Side-chain substitutions in a minibinder against a YgjP-like metallopeptidase domain

The target is a YgjP-like metallopeptidase domain-containing protein from unclassified Candidatus Peregrinibacteria.

Target sequence: MSFFSLQTETPTFTLKVSSRARRLRLIVKETGEVIVTCPRWISRRRATQFVVQHESWIAVQQEKARRREGPRYSLSGGSLEEYQENKERARTIVTGLIAEFNAHYTFSYGTVRIKNTSSRWGSCSAKGNLNFNYRIAFLPRHLAEYIVVHELCHLKELNHSKRFWECVAETIPHYDLCRAELRK

Starting binder sequence: MEGLSPAEQDELLRQILRRLRSRKIKRMVRRAWRRAAGSRRLRAEILHYLATTFPWLARELGVDV

Here is the predicted structure of the unmutated complex.
Amino acid sequence: MSFFSLQTETPTFTLKVSSRARRLRLIVKETGEVIVTCPRWISRRRATQFVVQHESWIAVQQEKARRREGPRYSLSGGSLEEYQENKERARTIVTGLIAEFNAHYTFSYGTVRIKNTSSRWGSCSAKGNLNFNYRIAFLPRHLAEYIVVHELCHLKELNHSKRFWECVAETIPHYDLCRAELRK
Amino acid sequence: MEGLSPAEQDELLRQILRRLRSRKIKRMVRRAWRRAAGSRRLRAEILHYLATTFPWLARELGVDV
Repeated sequence: MSFFSLQTETPTFTLKVSSRARRLRLIVKETGEVIVTCPRWISRRRATQFVVQHESWIAVQQEKARRREGPRYSLSGGSLEEYQENKERARTIVTGLIAEFNAHYTFSYGTVRIKNTSSRWGSCSAKGNLNFNYRIAFLPRHLAEYIVVHELCHLKELNHSKRFWECVAETIPHYDLCRAELRK
Repeated sequence: MEGLSPAEQDELLRQILRRLRSRKIKRMVRRAWRRAAGSRRLRAEILHYLATTFPWLARELGVDV
């Protein structure tokens, strides 16, 4: 066993150049095939770096695809109608989870808002205001729990330092699996 | 998965690890297990997460989710 340093940490992928693409996009097909769609100016080297950056997410999606089972979750922004229909359910879920987990952490926080964005599942401002994407209402409980705990722990640690992740692990020891499943 | 003894939790985890293919996923699972050392409750949460995320595990192992 002379080549442990040669472990394939980079998934095999197909590079597709698109004239309509304005950014790198990563897809894992139902077959487990990895496709990167990119603008014409993006090199294969940069596409490879993008795949490496997302390797844990790819692994989760490929494991789900192996059995043609397992849900996939998206942050694609929904319609105003979908947001309005689900905003209050999302608020109920989030406030319940905050109460449950903050029994452990006992952090002080400001407002809780439900947003419609395509960029993140949640955020925490420097003032301690918590924001959550309404699409959290479509997640299984364990992923919603992770997102809520992630933002709660930002009340203590602003950066994703070792201390931050130790804080998360106090209640969600499998946080890196949750991160990998949710991508981003 | 509440109610499993520590030994039963260890055995169920071993069975789960045998059925997963990805070396990276297995590494993350083992790391989570170490973080939850000494906590039956947190280890139950890990097991429930795995059964929910990979539904075929629950069927193969006969575990309620």

Every structure and outcome described here comes from computation, and none from measurement.

1. The first variant carries I46F. In the starting design, which is the baseline until something betters it, Ile46 of the binder's third helix rests against the target's Pro173 and His174. With this substitution, the binder is predicted to grip the target about as tightly as before, and the baseline stands. Phe46 keeps His174 and trades Pro173 for Leu177, while the binder's Val29 loses touch with Leu177. The larger ring seems to redistribute contact without improving it.

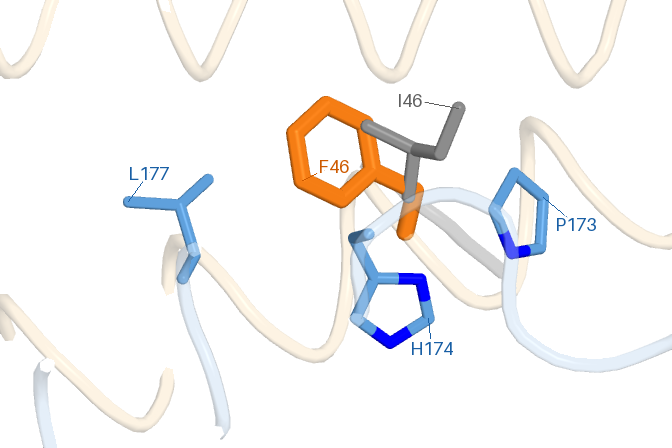
The I46F site with the target's Pro173, His174 and Leu177; in the close-ups, the old side chain is gray, the new one orange and the target's residues blue. Dashes in these pictures mark polar contacts in a single prediction; the text follows the consensus of the predictions, so the two can differ.

2. W56E replaces a tryptophan in the binder's fourth helix that lies against the target's Glu63, Arg66, Arg67 and Glu69. Predicted binding improves, and this variant becomes the baseline. Glu56 makes no steady contact with the target. The binder's Thr53 also loses its hydrogen bond and close contact with the target's Glu181, and the binder's Pro55 leaves the target's Gly70. Lost contacts do not readily explain a gain, but the bulky ring may have favored a less suitable fit.

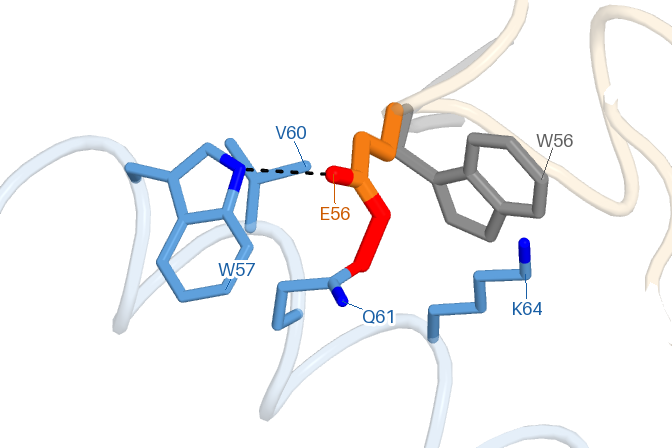
W56E, with the old binder laid onto the new pose, beside the target's Trp57, Val60, Gln61 and Lys64.

3. E56L puts leucine at the same position, where the glutamate has no steady partner. In the prediction, this variant looks like a far worse binder than the baseline, and Glu56 stays. Leu56 contacts the target's Glu69 and forms a backbone hydrogen bond with it. The binder's Phe54 also meets Glu69, its Arg23 pairs with the target's Glu9, and its Arg21 approaches the like-charged Arg66 of the target. A large hydrophobic residue here may draw the binder into an unfavorable arrangement despite the added contacts.

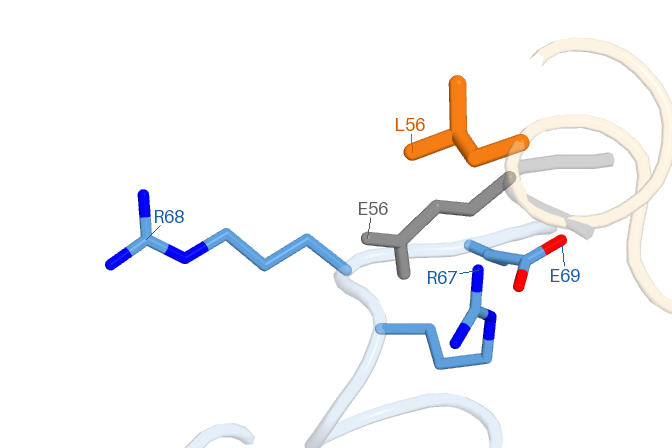
E56L, with the old binder laid onto the new pose, beside the target's Arg67, Arg68 and Glu69.

4. L42I changes the branching of a third-helix side chain that sits against the target's Thr171 and Pro173. Relative to the baseline, modelled binding is much weaker, and leucine is kept. The variant cannot be placed reliably on the target, so its contacts are unknown. Isoleucine branches nearer the backbone, and may fit this surface or the helix less well.

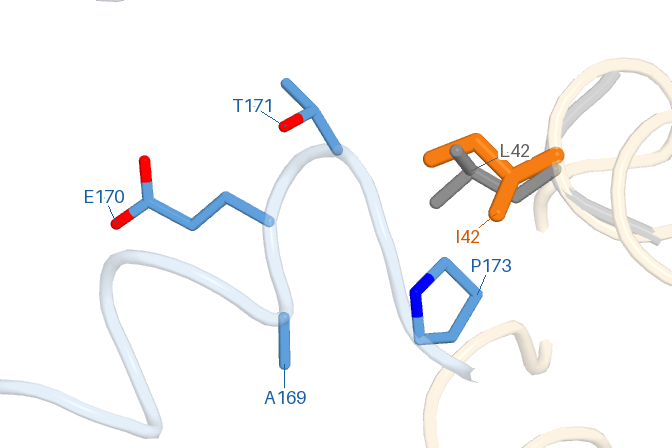
L42I, laid onto the earlier design's pose, with the target's Ala169, Glu170, Thr171 and Pro173.

5. R59N alters a fourth-helix arginine that paired with the target's Glu69 in the starting design but has no steady partner in the baseline. The computed verdict is that the substitution is detrimental, and it is dropped. Asn59 also lacks a steady partner, so contacts do not explain the loss. Asparagine's poorer tendency to form helices is one possible cause.

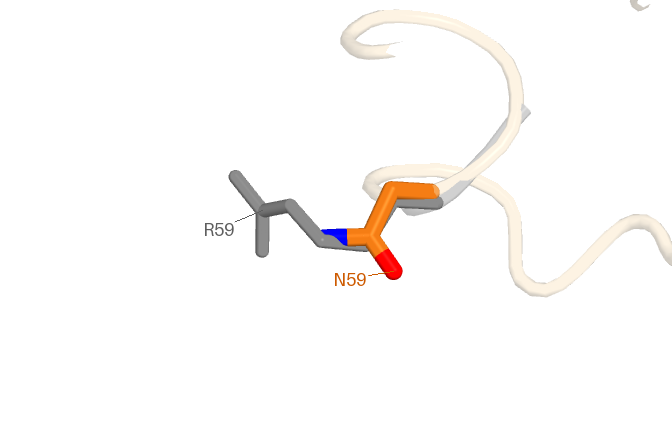
R59N, with the old binder laid onto the new pose and no target residue near enough to be drawn.

6. T53K lengthens a third-helix residue that now only grazes the target's Glu181. Once it is made, the binder is expected to hold the target more tightly than the baseline does, and Lys53 is carried forward. The lysine lies along Glu181 and forms a salt bridge with it, which probably outweighs its closeness to the target's positive Lys184. The pose also shifts. The binder's Leu42 gains the target's Glu170, and its Glu45 moves away from the like-charged Glu145. Its Ile46 leaves the target's His174, and its Tyr49 loses a hydrogen bond to the Leu177 backbone.

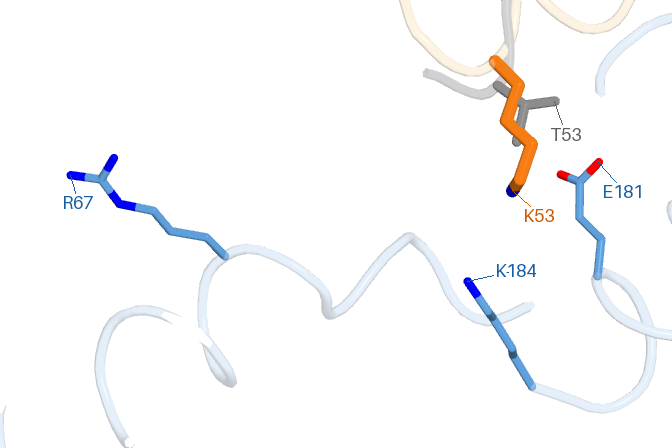
T53K with the target's Arg67, Glu181 and Lys184.

7. Y49G removes a third-helix tyrosine that touches the target's His142, His174 and Leu177 and hydrogen-bonds to Glu181. Here predicted binding gets much worse, and Tyr49 is retained. No dependable pose emerges. Glycine supplies neither the ring nor the hydroxyl and tends to loosen helices, so any of these effects could contribute.

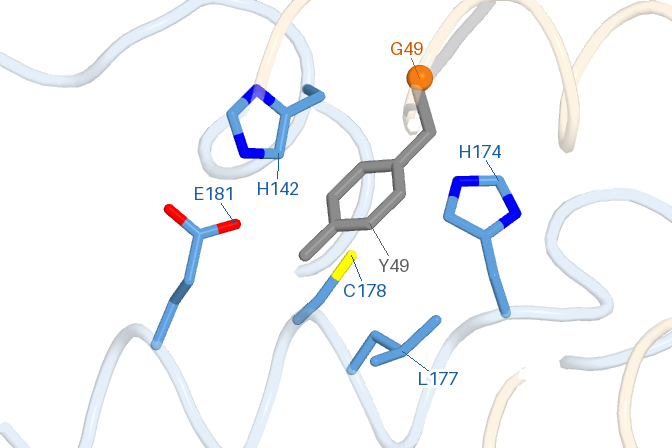
Y49G, laid onto the earlier design's pose, with the target's His142, His174, Leu177, Cys178 and Glu181.

8. A36L enlarges an alanine in the binder's second helix that rests on the target's Pro173. As modelled, the variant appears a much poorer binder than the baseline, which is unchanged. Its position on the target is uncertain. The helix probably approaches the proline too closely to leave room for leucine.

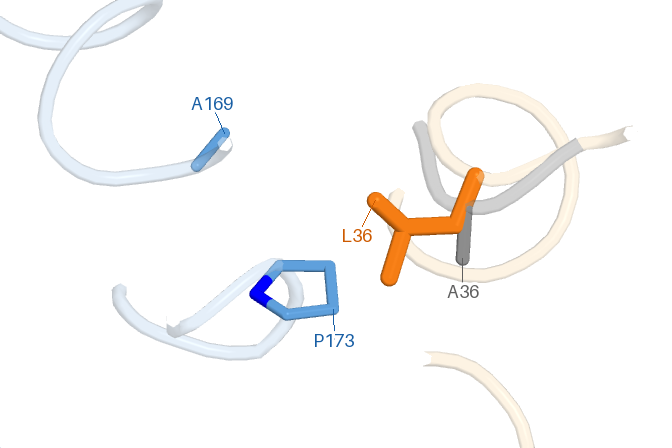
A36L, laid onto the earlier design's pose, with the target's Ala169 and Pro173.

9. L42Y introduces an aromatic ring where the binder's leucine now meets the target's Glu170, Thr171 and Pro173. Against the baseline, computed binding is far weaker, and Leu42 again stays. Tyr42 still touches Thr171 and Pro173 but not Glu170, a small difference for so large a decline. Together with the isoleucine result, this suggests that the site depends on leucine's particular shape.

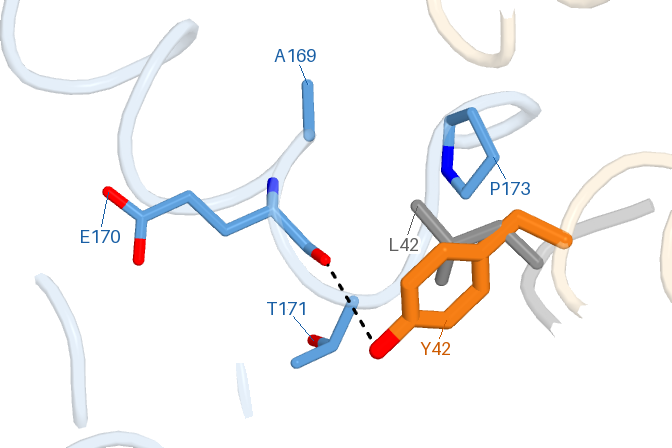
L42Y with the target's Ala169, Glu170, Thr171 and Pro173.

10. E45S shortens and neutralizes a third-helix glutamate that only brushes the target's His174. The prediction judges it beneficial, and Ser45 joins Lys53 and Glu56 in the baseline. The serine makes just marginal contact with the target's Pro173 and His174, which does not account for the gain. Removing a negative charge near an acidic part of the target may help, although the close approach to the target's Glu145 had already disappeared with T53K.

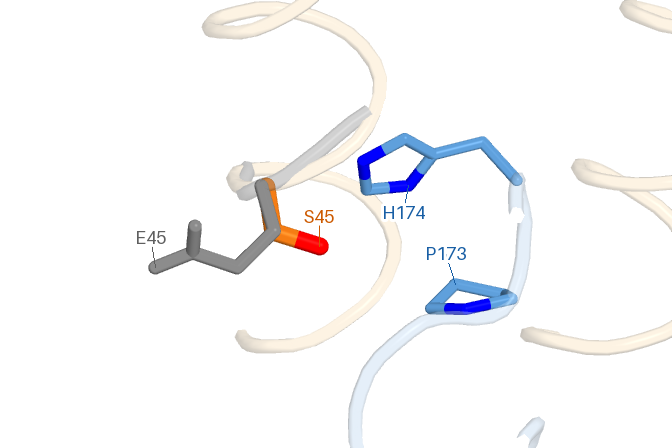
E45S with the target's Pro173 and His174.

11. E56W restores the original tryptophan in place of the binder's glutamate, which still has no steady target contact. With this substitution, the binder is predicted to grip more loosely than the baseline does, so Glu56 remains. Trp56 lies against the target's Arg66. The binder's Ile46 regains the target's His174, and its Tyr49 touches Cys178 and recovers the hydrogen bond to the Leu177 backbone, while its Lys53 no longer lies along Glu181. As with leucine, a large hydrophobic side chain here adds contacts yet seems to disturb the overall fit.

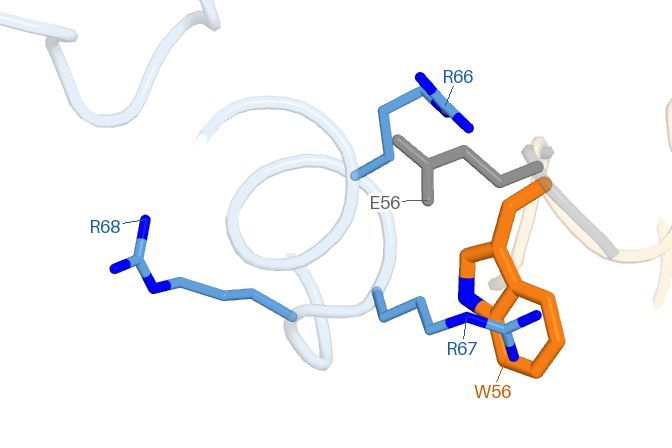
E56W, with the old binder laid onto the new pose, beside the target's Arg66, Arg67 and Arg68.

12. A32Y places a large ring in the second helix, where the binder's alanine sits against the target's His174. In this case, modelled binding deteriorates sharply, and alanine is kept. The variant has no trustworthy placement on the target. As at position 36, crowding is the likely cause, since this face of the helix runs close to the target's loop.

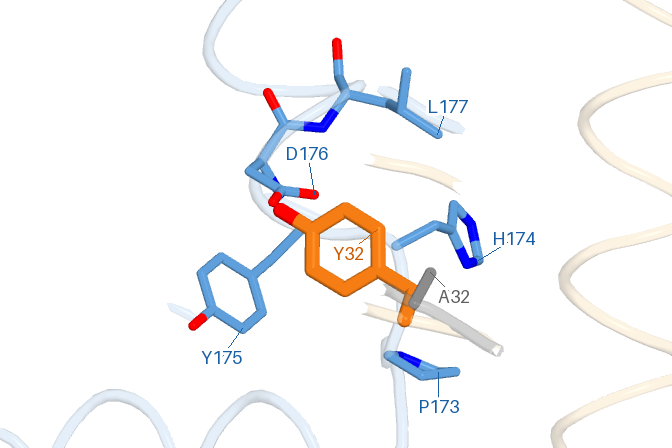
A32Y, laid onto the earlier design's pose, with the target's Pro173, His174, Tyr175, Asp176 and Leu177.

13. R21E reverses a charge in the loop between the binder's first and second helices. Arg21 touched the target's Glu63 and Arg66 in the starting design but has no steady contact in the baseline. By prediction, the variant looks neither better nor worse as a binder, and it is not adopted. Glu21 finds no steady partner either, suggesting that charge here matters little in this pose.

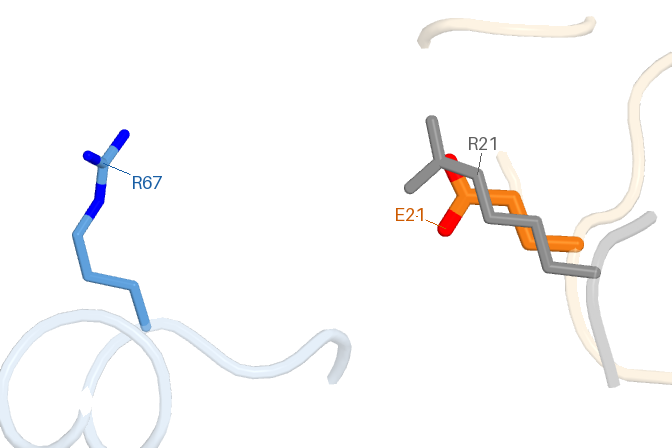
R21E with the target's Arg67.

14. R31K exchanges one positive side chain for another in the second helix, where the binder's Arg31 forms a salt bridge with the target's Asp176. Variant and baseline are about equivalent in predicted binding, and arginine stays. Lys31 scarcely reaches Asp176, while the binder's Val29 regains contact with the target's Leu177. The lost bridge may be dispensable because the binder's Arg35 also pairs with Asp176.

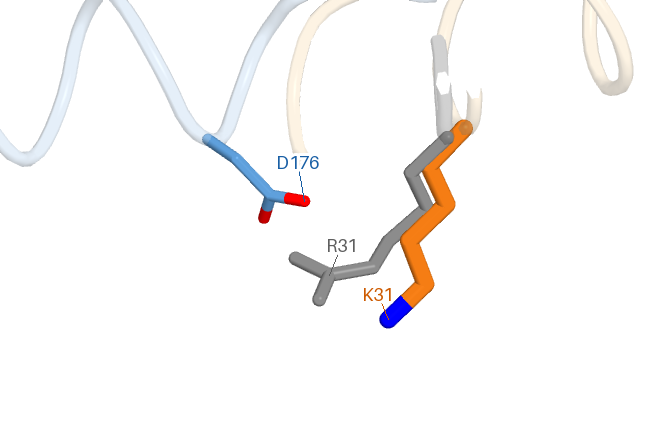
R31K with the target's Asp176.

15. R41S trims a third-helix arginine that has only a glancing contact with the target's Glu170. The substitution is computed to be inconsequential, and the baseline stands. Ser41 has no steady target contact. Although the arginine is near an opposite charge, it apparently contributes little.

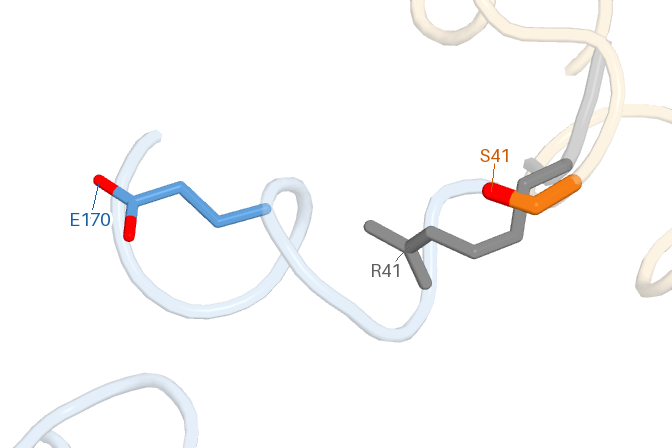
R41S with the target's Glu170.

16. E56A reduces the binder's fourth-helix glutamate, still without a steady partner, to a small neutral residue. After this change, the binder is expected to hold the target about as tightly as the baseline does, and Glu56 is retained. Ala56 makes no steady contact, and the binder's Lys53 ceases to lie along the target's Glu181. That loss also accompanied E56W, so it is unlikely to explain that decline alone. Since alanine serves about as well as glutamate, the benefit of W56E probably comes from removing hydrophobic bulk rather than adding charge.

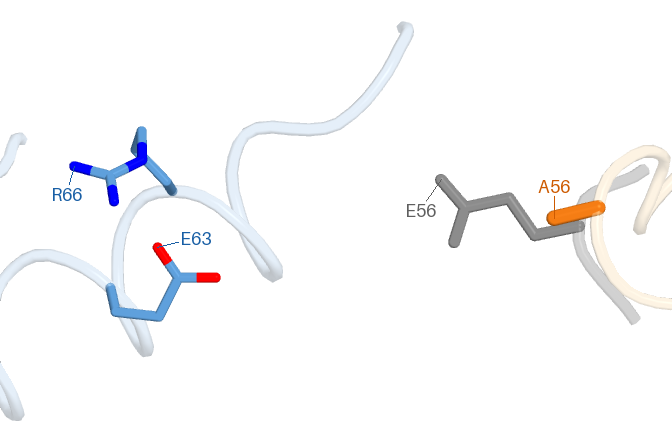
E56A with the target's Glu63 and Arg66.

The best design combines E45S, T53K and W56E. It is predicted to bind far better than the starting design, and its interface is modelled with confidence.

Final binder sequence: MEGLSPAEQDELLRQILRRLRSRKIKRMVRRAWRRAAGSRRLRASILHYLATKFPELARELGVDV

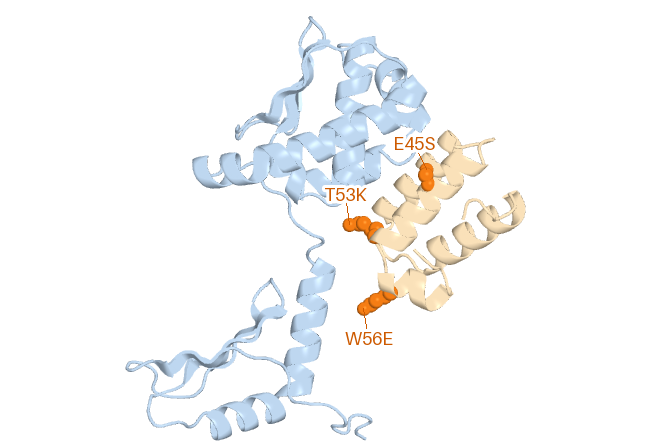
The whole final complex, with the target in pale blue, the binder in pale orange and the side chains that differ from the start as orange spheres.

The predictions favor a binder whose second and third helices fit closely around the target's loop at Pro173 and His174 and the helices flanking it. Binder positions 32 and 36 call for small side chains such as alanine. Position 42 favors leucine against the target's Glu170, Thr171 and Pro173, whereas the hydrophobic position 46 accepts isoleucine or phenylalanine. Tyrosine suits position 49, covering the target's His142, His174 and Leu177 and hydrogen-bonding to Glu181.

Around this core, the predictions favor positive side chains facing the target's acidic residues: Lys53 for Glu181, and arginine or lysine at position 31 near Asp176. The binder's Arg35 pairs with the target's Asp176 and hydrogen-bonds to Tyr175 and the Pro173 backbone, while its Met28 rests against Asp176 and Leu177, though neither position was varied. Serine is preferred to glutamate at position 45, and positions 21 and 41 tolerate the changes tried. The substitutions to avoid are bulky residues at 32 and 36, isoleucine or tyrosine at 42, glycine at 49, asparagine at 59, and large hydrophobic residues at 56, where added contact with the target accompanies weaker predicted binding.